Designing a minibinder against the Nostocales Acb2/Tad1 hairpin domain-containing protein

The target was the Acb2/Tad1 hairpin domain-containing protein from Nostocales, with the sequence: MVKLIMDIPIEEYFRYHPPTPGSDRVRKHDRINALALEFAKAVDVEIEDPQCKQFAIFALQQARMFANQGITVDEIRQNLNAEQ

The starting minibinder was: GDEERAALEEVLEKQKEMVKEDADMSDGAELKAAIENYLAVSDNAFLVKIFSMQKTSVEFYLSQPYPEAREGVLGDLKDQVRFVIAIVEENLAQ

All structures and binding changes described here are computational predictions, not experimental observations.

The first variant, E90V, replaced a glutamate on the binder's helix 4 that rested against the target's Ile5. The calculation disfavored it and gave no reliable pose. A β-branched valine may have suited this helical position poorly.

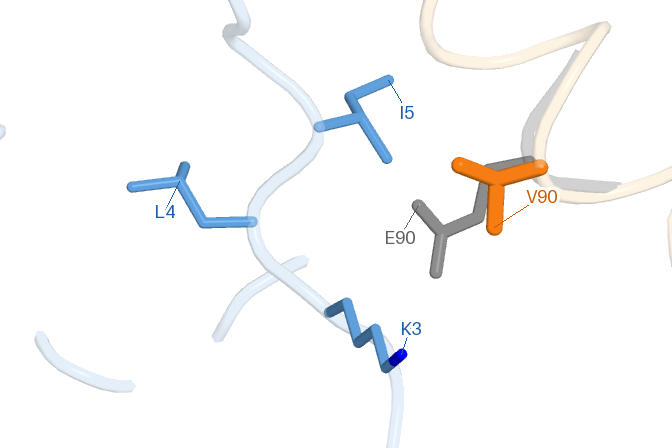
E90V overlaid on the parent's pose near target Lys3, Leu4 and Ile5, with the old side chain gray, the new one orange and target residues blue. The close-ups each come from a single predicted structure, whose polar contacts are dashed; the text goes by what most predictions agree on, which may be fewer bonds.

I50R/F60I/Q80F changed two helix 3 residues and one in helix 4. Ile50 had touched target Phe55 and Phe58, and Phe60 target Met65, Phe66 and Gln69. Gln80 had lain among target Phe58, Gln61, Gln62 and Met65, hydrogen-bonding to the Gln61 backbone. This variant was disfavored, with its placement uncertain. Putting a charge against aromatic rings or losing the hydrogen bond could each have contributed.

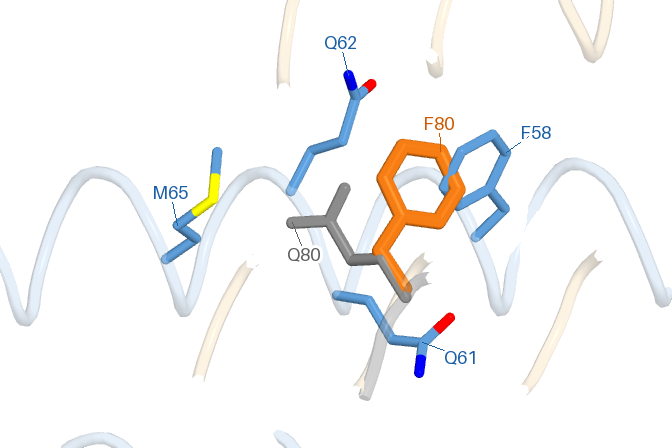
Q80F overlaid on the parent's pose beside target Phe58, Gln61, Gln62 and Met65.

I50L made a different swap against target Phe55 and Phe58. The calculation favored it, and it became the parent. Leucine kept both contacts, while the binder's Tyr66 and Ala69 reached target Val73 and Thr72, respectively. Leucine's shape or greater helix preference may have helped the binder settle.

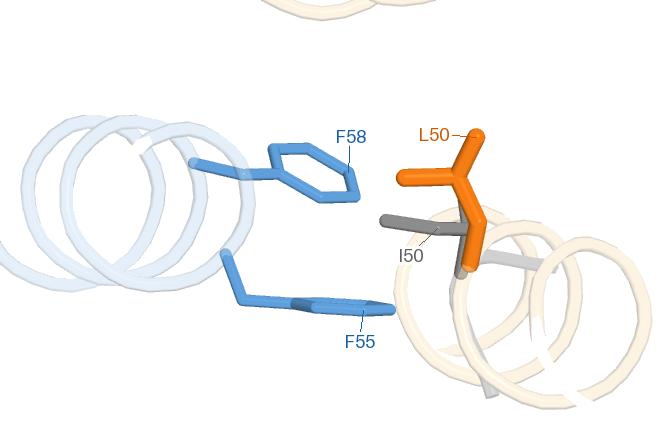
I50L beside target Phe55 and Phe58.

K49Y/F60N/G72S replaced Lys49, which leaned on target Phe55, Phe60 on its Met65/Phe66 patch, and Gly72, which grazed target His17, Pro18 and Pro19. It was strongly disfavored. No dependable complex emerged, and no single swap could be blamed.

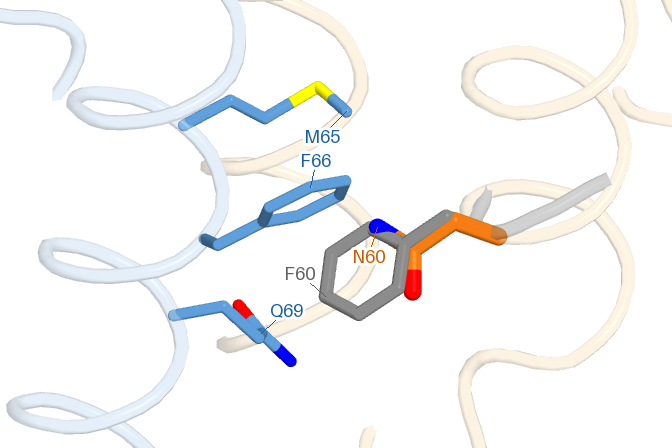
F60N overlaid on the parent's pose near target Met65, Phe66 and Gln69.

E90Q/N91M/Q94I altered the binder's C-terminal end, where Glu90 now lay against target Lys3, and Asn91 and Gln94 brushed target Val2 and Met1. The calculation disfavored the set. Gln90 only skimmed target Leu4, the new hydrophobic residues found no lasting partner, and the contacts gained with I50L disappeared. Removing an acid near Lys3 may have been part of the cost.

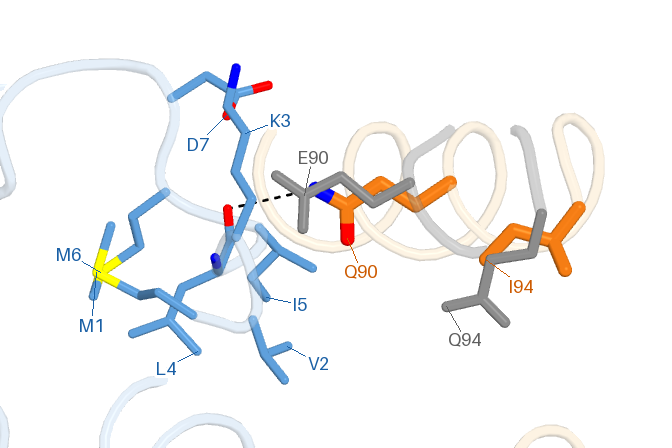
E90Q and Q94I beside target residues Met1 through Asp7.

A69V enlarged a helix 4 alanine that touched target Thr72. It was heavily disfavored and could not be placed with confidence. The branched side chain may have been hard to accommodate in this parent.

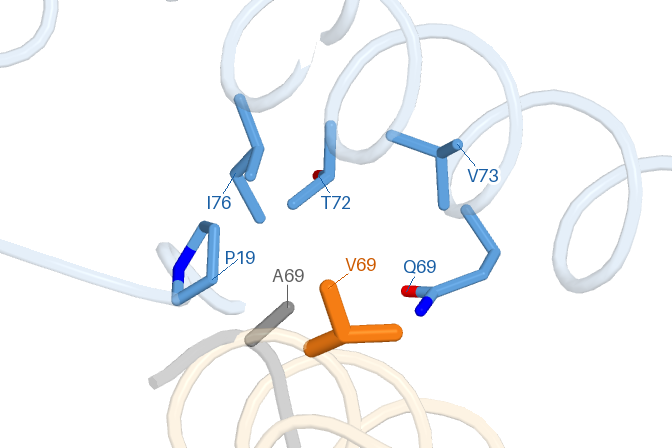
A69V overlaid on the parent's pose near target Gln69, Thr72, Val73 and Ile76.

K14A/D27S/F60N paired two swaps away from the interface, in helices 1 and 2, with replacement of the ring lying on target Met65, Phe66 and Gln69. Favored by the calculation, it became the parent. Asn60 kept the Met65 and Phe66 contacts and hydrogen-bonded to Gln69, and the binder's Ser57 reached Met65. An amide plausibly suited this partly polar patch, though the distant swaps may also have mattered.

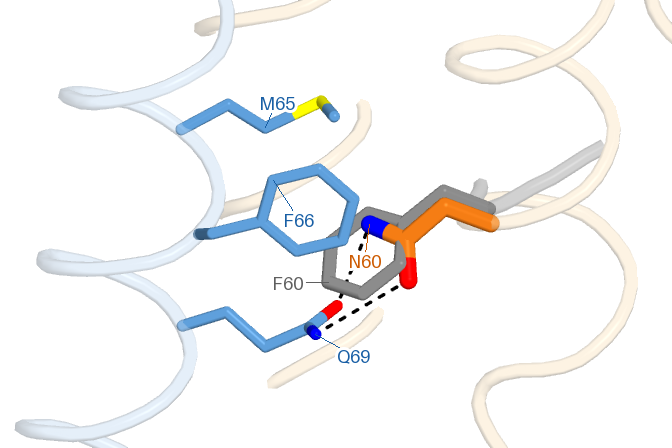
F60N beside target Met65, Phe66 and Gln69.

D76E lengthened a helix 4 acid that formed a salt bridge with target Arg64, hydrogen-bonded to Asn68 and touched Met65. The calculation strongly disfavored it. Glutamate preserved all those interactions, so the contacts did not explain the drop.

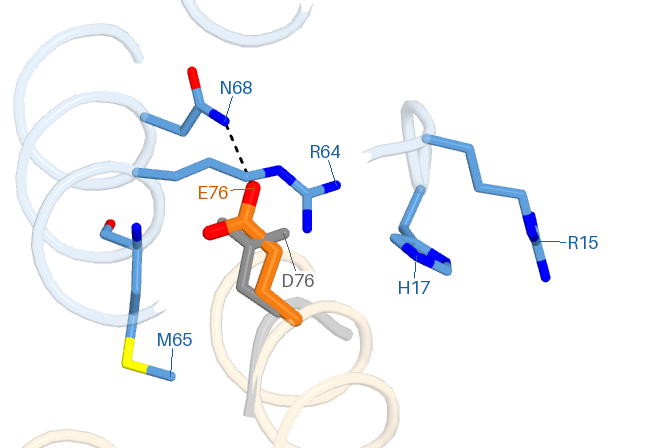
D76E among target Arg64, Met65 and Asn68.

A69V was then tried in the newer parent, again at target Thr72. Once more it was strongly disfavored. Valine spread onto target Gln69 and Val73, but the binder's Asn60, Tyr66 and Glu71 lost their respective contacts with target Met65, Val73 and Pro19. The extra bulk may have displaced neighboring parts of the interface.

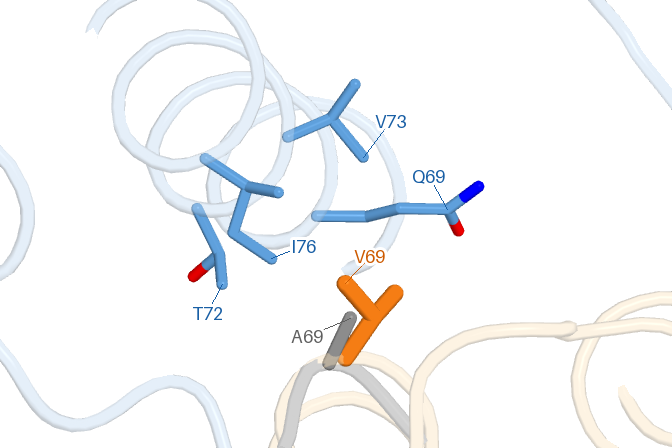
A69V near target Gln69, Thr72 and Val73, with the parent overlaid on the new pose.

M53R/N60F/Q64M replaced Met53, which lay across target Phe55, Phe58 and Ala59, along with Asn60 and the loop residue Gln64, both hydrogen-bonded to target Gln69. The set was disfavored by a wide margin. Arg53 kept the aromatic contacts but lost Ala59, and both hydrogen bonds to Gln69 became simple packing. Charge on a hydrophobic patch and an unpaired target amide were both plausible costs.

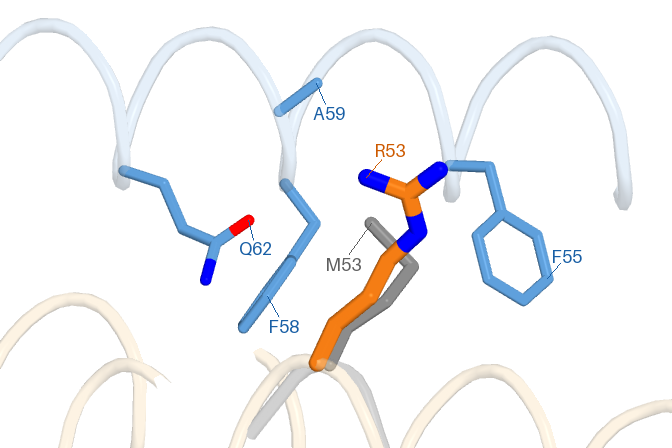
M53R beside target Phe55, Phe58, Ala59 and Gln62.

E30K/Q54L/D76E changed Glu30, away from the interface, the binder's Gln54, which only grazed target Phe58, and Asp76 at target Arg64. The calculation was essentially indifferent, and the parent stayed. Leu54 settled against Phe58, while Glu76 touched target His17 and lacked the Arg64 salt bridge. Since D76E alone had been costly, its companions apparently compensated.

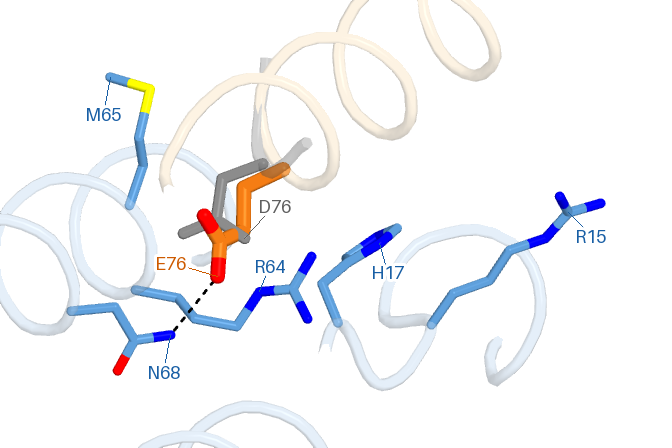
D76E near target His17, Arg64, Met65 and Asn68.

S57A removed a helix 3 hydroxyl that hydrogen-bonded to target Gln62, at a position also touching Met65. The calculation came down heavily against it. Alanine retained the Met65 contact but lost the bond, and the binder's Gln64 lost its bond to target Gln69. The hydroxyl probably helped hold helix 3 in register.

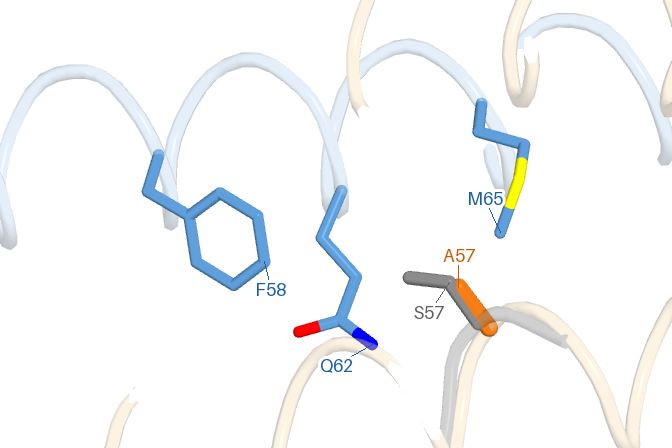
S57A beside target Phe58, Gln62 and Met65.

Q54L/A69V/D76E combined swaps at the binder residues facing target Phe58, Thr72 and Arg64, respectively. This variant was favored and became the parent. Leu54 covered Phe58, Val69 touched target Gln69, Thr72 and Val73, and Glu76 kept the Arg64 salt bridge and Asn68 hydrogen bond. A69V and D76E had each been strongly disfavored alone, so the benefit seemed to depend on the combination, perhaps through a small shift in how the helices sat.

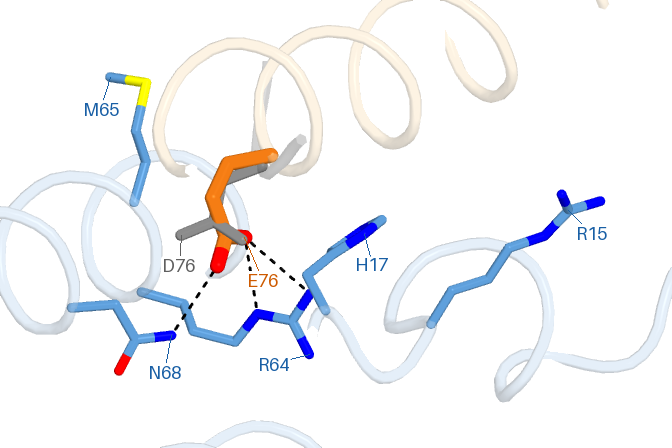
D76E beside target Arg64, Met65 and Asn68.

S57L/E68M/I87L removed the Ser57 hydroxyl at target Gln62 and changed two helix 4 residues. Glu68 had hydrogen-bonded to target Thr20 and paired with Arg25, and Ile87 had touched target Gln54. The variant was sharply disfavored, without a trustworthy pose. Losing polar anchors on both helices was a likely cause.

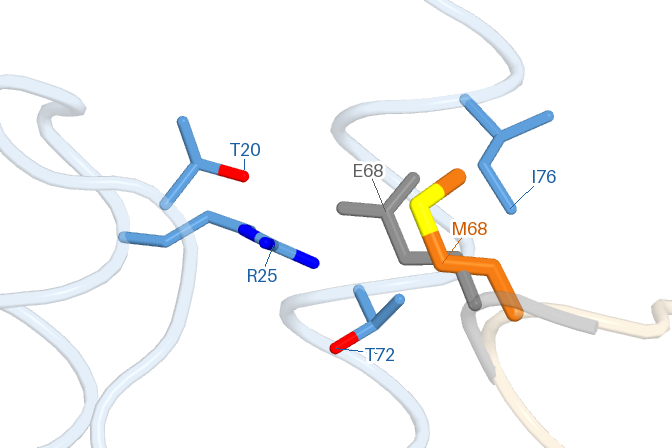
E68M near target Thr20, Arg25, Thr72 and Ile76.

R82A trimmed a helix 4 arginine that lay against target Tyr13 and close to the like-charged Arg15. It was neither favored nor disfavored, and was not kept. Alanine still touched Tyr13, and the binder's Asp79 formed a salt bridge with Arg15, but its Glu90 lost one with target Lys3. These changes may have canceled out.

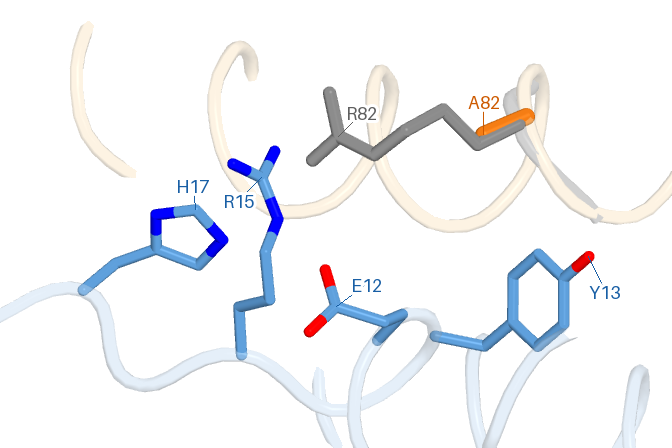
R82A near target Tyr13 and Arg15.

N60S shortened the residue that touched target Met65 and Phe66 and hydrogen-bonded to Gln69. The calculation strongly disfavored it. Serine kept the bond and the Phe66 contact but no longer reached Met65, and the binder's Val69 lost target Val73. A hydrogen bond alone was apparently insufficient here.

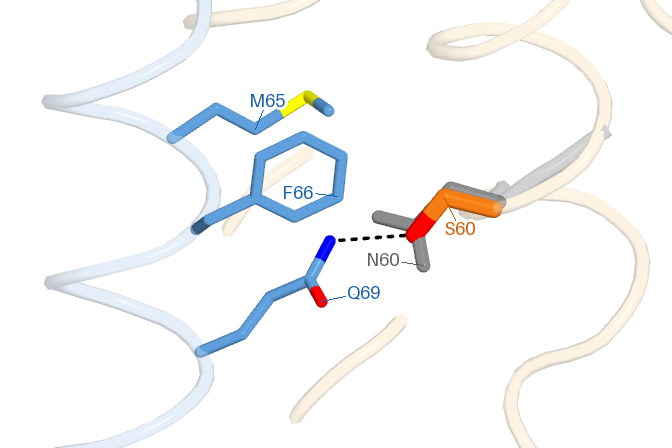
N60S beside target Met65, Phe66 and Gln69.

S57D/V69Y/F83L changed Ser57 at target Gln62, Val69 at target Thr72 and Val73, and Phe83, which nestled among target Ile5, Tyr13, Gln54, Ile57, Phe58 and Gln61. It was heavily disfavored, and its binding mode was unresolved. A confined charge, a crowding tyrosine or an underfilled pocket could each have been responsible.

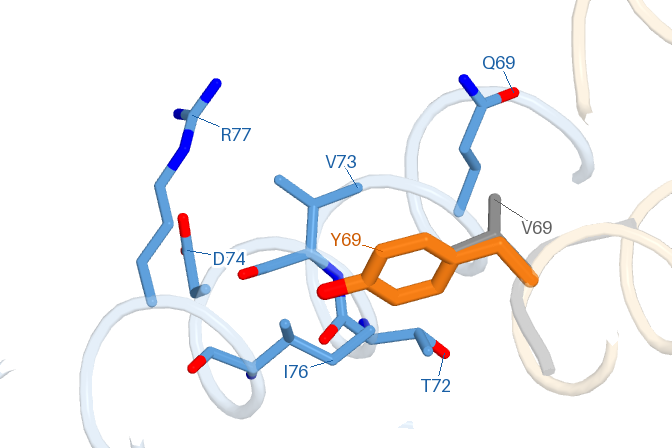
V69Y overlaid on the parent's pose near target Gln69, Thr72, Val73 and Ile76.

L50Q put an amide where leucine met target Phe55 and Phe58. The calculation showed no clear preference, so leucine stayed. Glutamine kept both contacts and added a hydrogen bond to target Gln54, which may have offset its lower hydrophobicity.

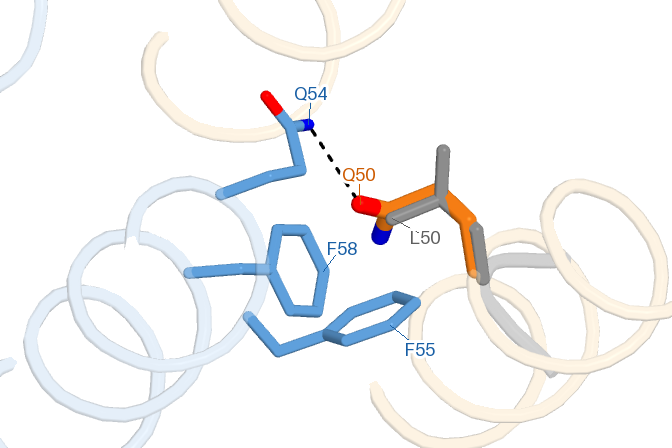
L50Q beside target Gln54, Phe55 and Phe58.

S57Y placed a large ring where serine met target Gln62 and Met65. It was strongly disfavored and yielded no credible pose. Tyrosine has a hydroxyl, but probably held it too far out and crowded the site.

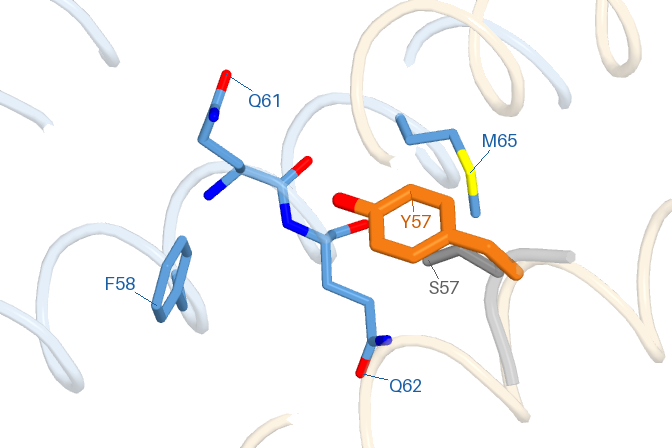
S57Y overlaid on the parent's pose near target Phe58, Gln61, Gln62 and Met65.

The best design carried K14A/D27S/I50L/Q54L/F60N/A69V/D76E. It had a confidently modeled interface and was strongly favored by the calculation over the start. Its sequence was: GDEERAALEEVLEAQKEMVKEDADMSSGAELKAAIENYLAVSDNAFLVKLFSMLKTSVENYLSQPYPEVREGVLGELKDQVRFVIAIVEENLAQ

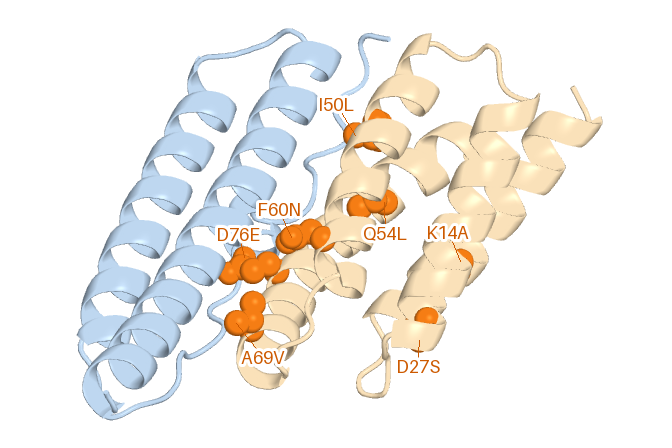
The final complex, with the target pale blue, the binder pale orange and side chains that differ from the start as orange spheres.

The predictions favored a binder whose helices 3 and 4 covered the target's Phe55 and Phe58 with mostly hydrophobic side chains, including Phe46, Leu50, Met53, Leu54 and Val84, with Phe83 filling the neighboring pocket by target Tyr13 and Ile57. Position 50 also tolerated glutamine. The clearest preferences were for small polar residues: serine at 57 to bond with target Gln62, and asparagine at 60 to bond with target Gln69 while still reaching Met65.

Along helix 4, the modeled interface matched acids to the target's basic residues, with Glu68 at Arg25, Glu76 and Asp79 at Arg64, and Glu90 at Lys3. Arg82 was dispensable. Val69 and Glu76 were favored only together and alongside Leu54, so they are best treated as a set. The predictions argued against removing the hydroxyl or adding bulk at 57, shortening 60, and giving up the acid at 90, and offered no support for hydrophobic additions at the binder's C-terminus.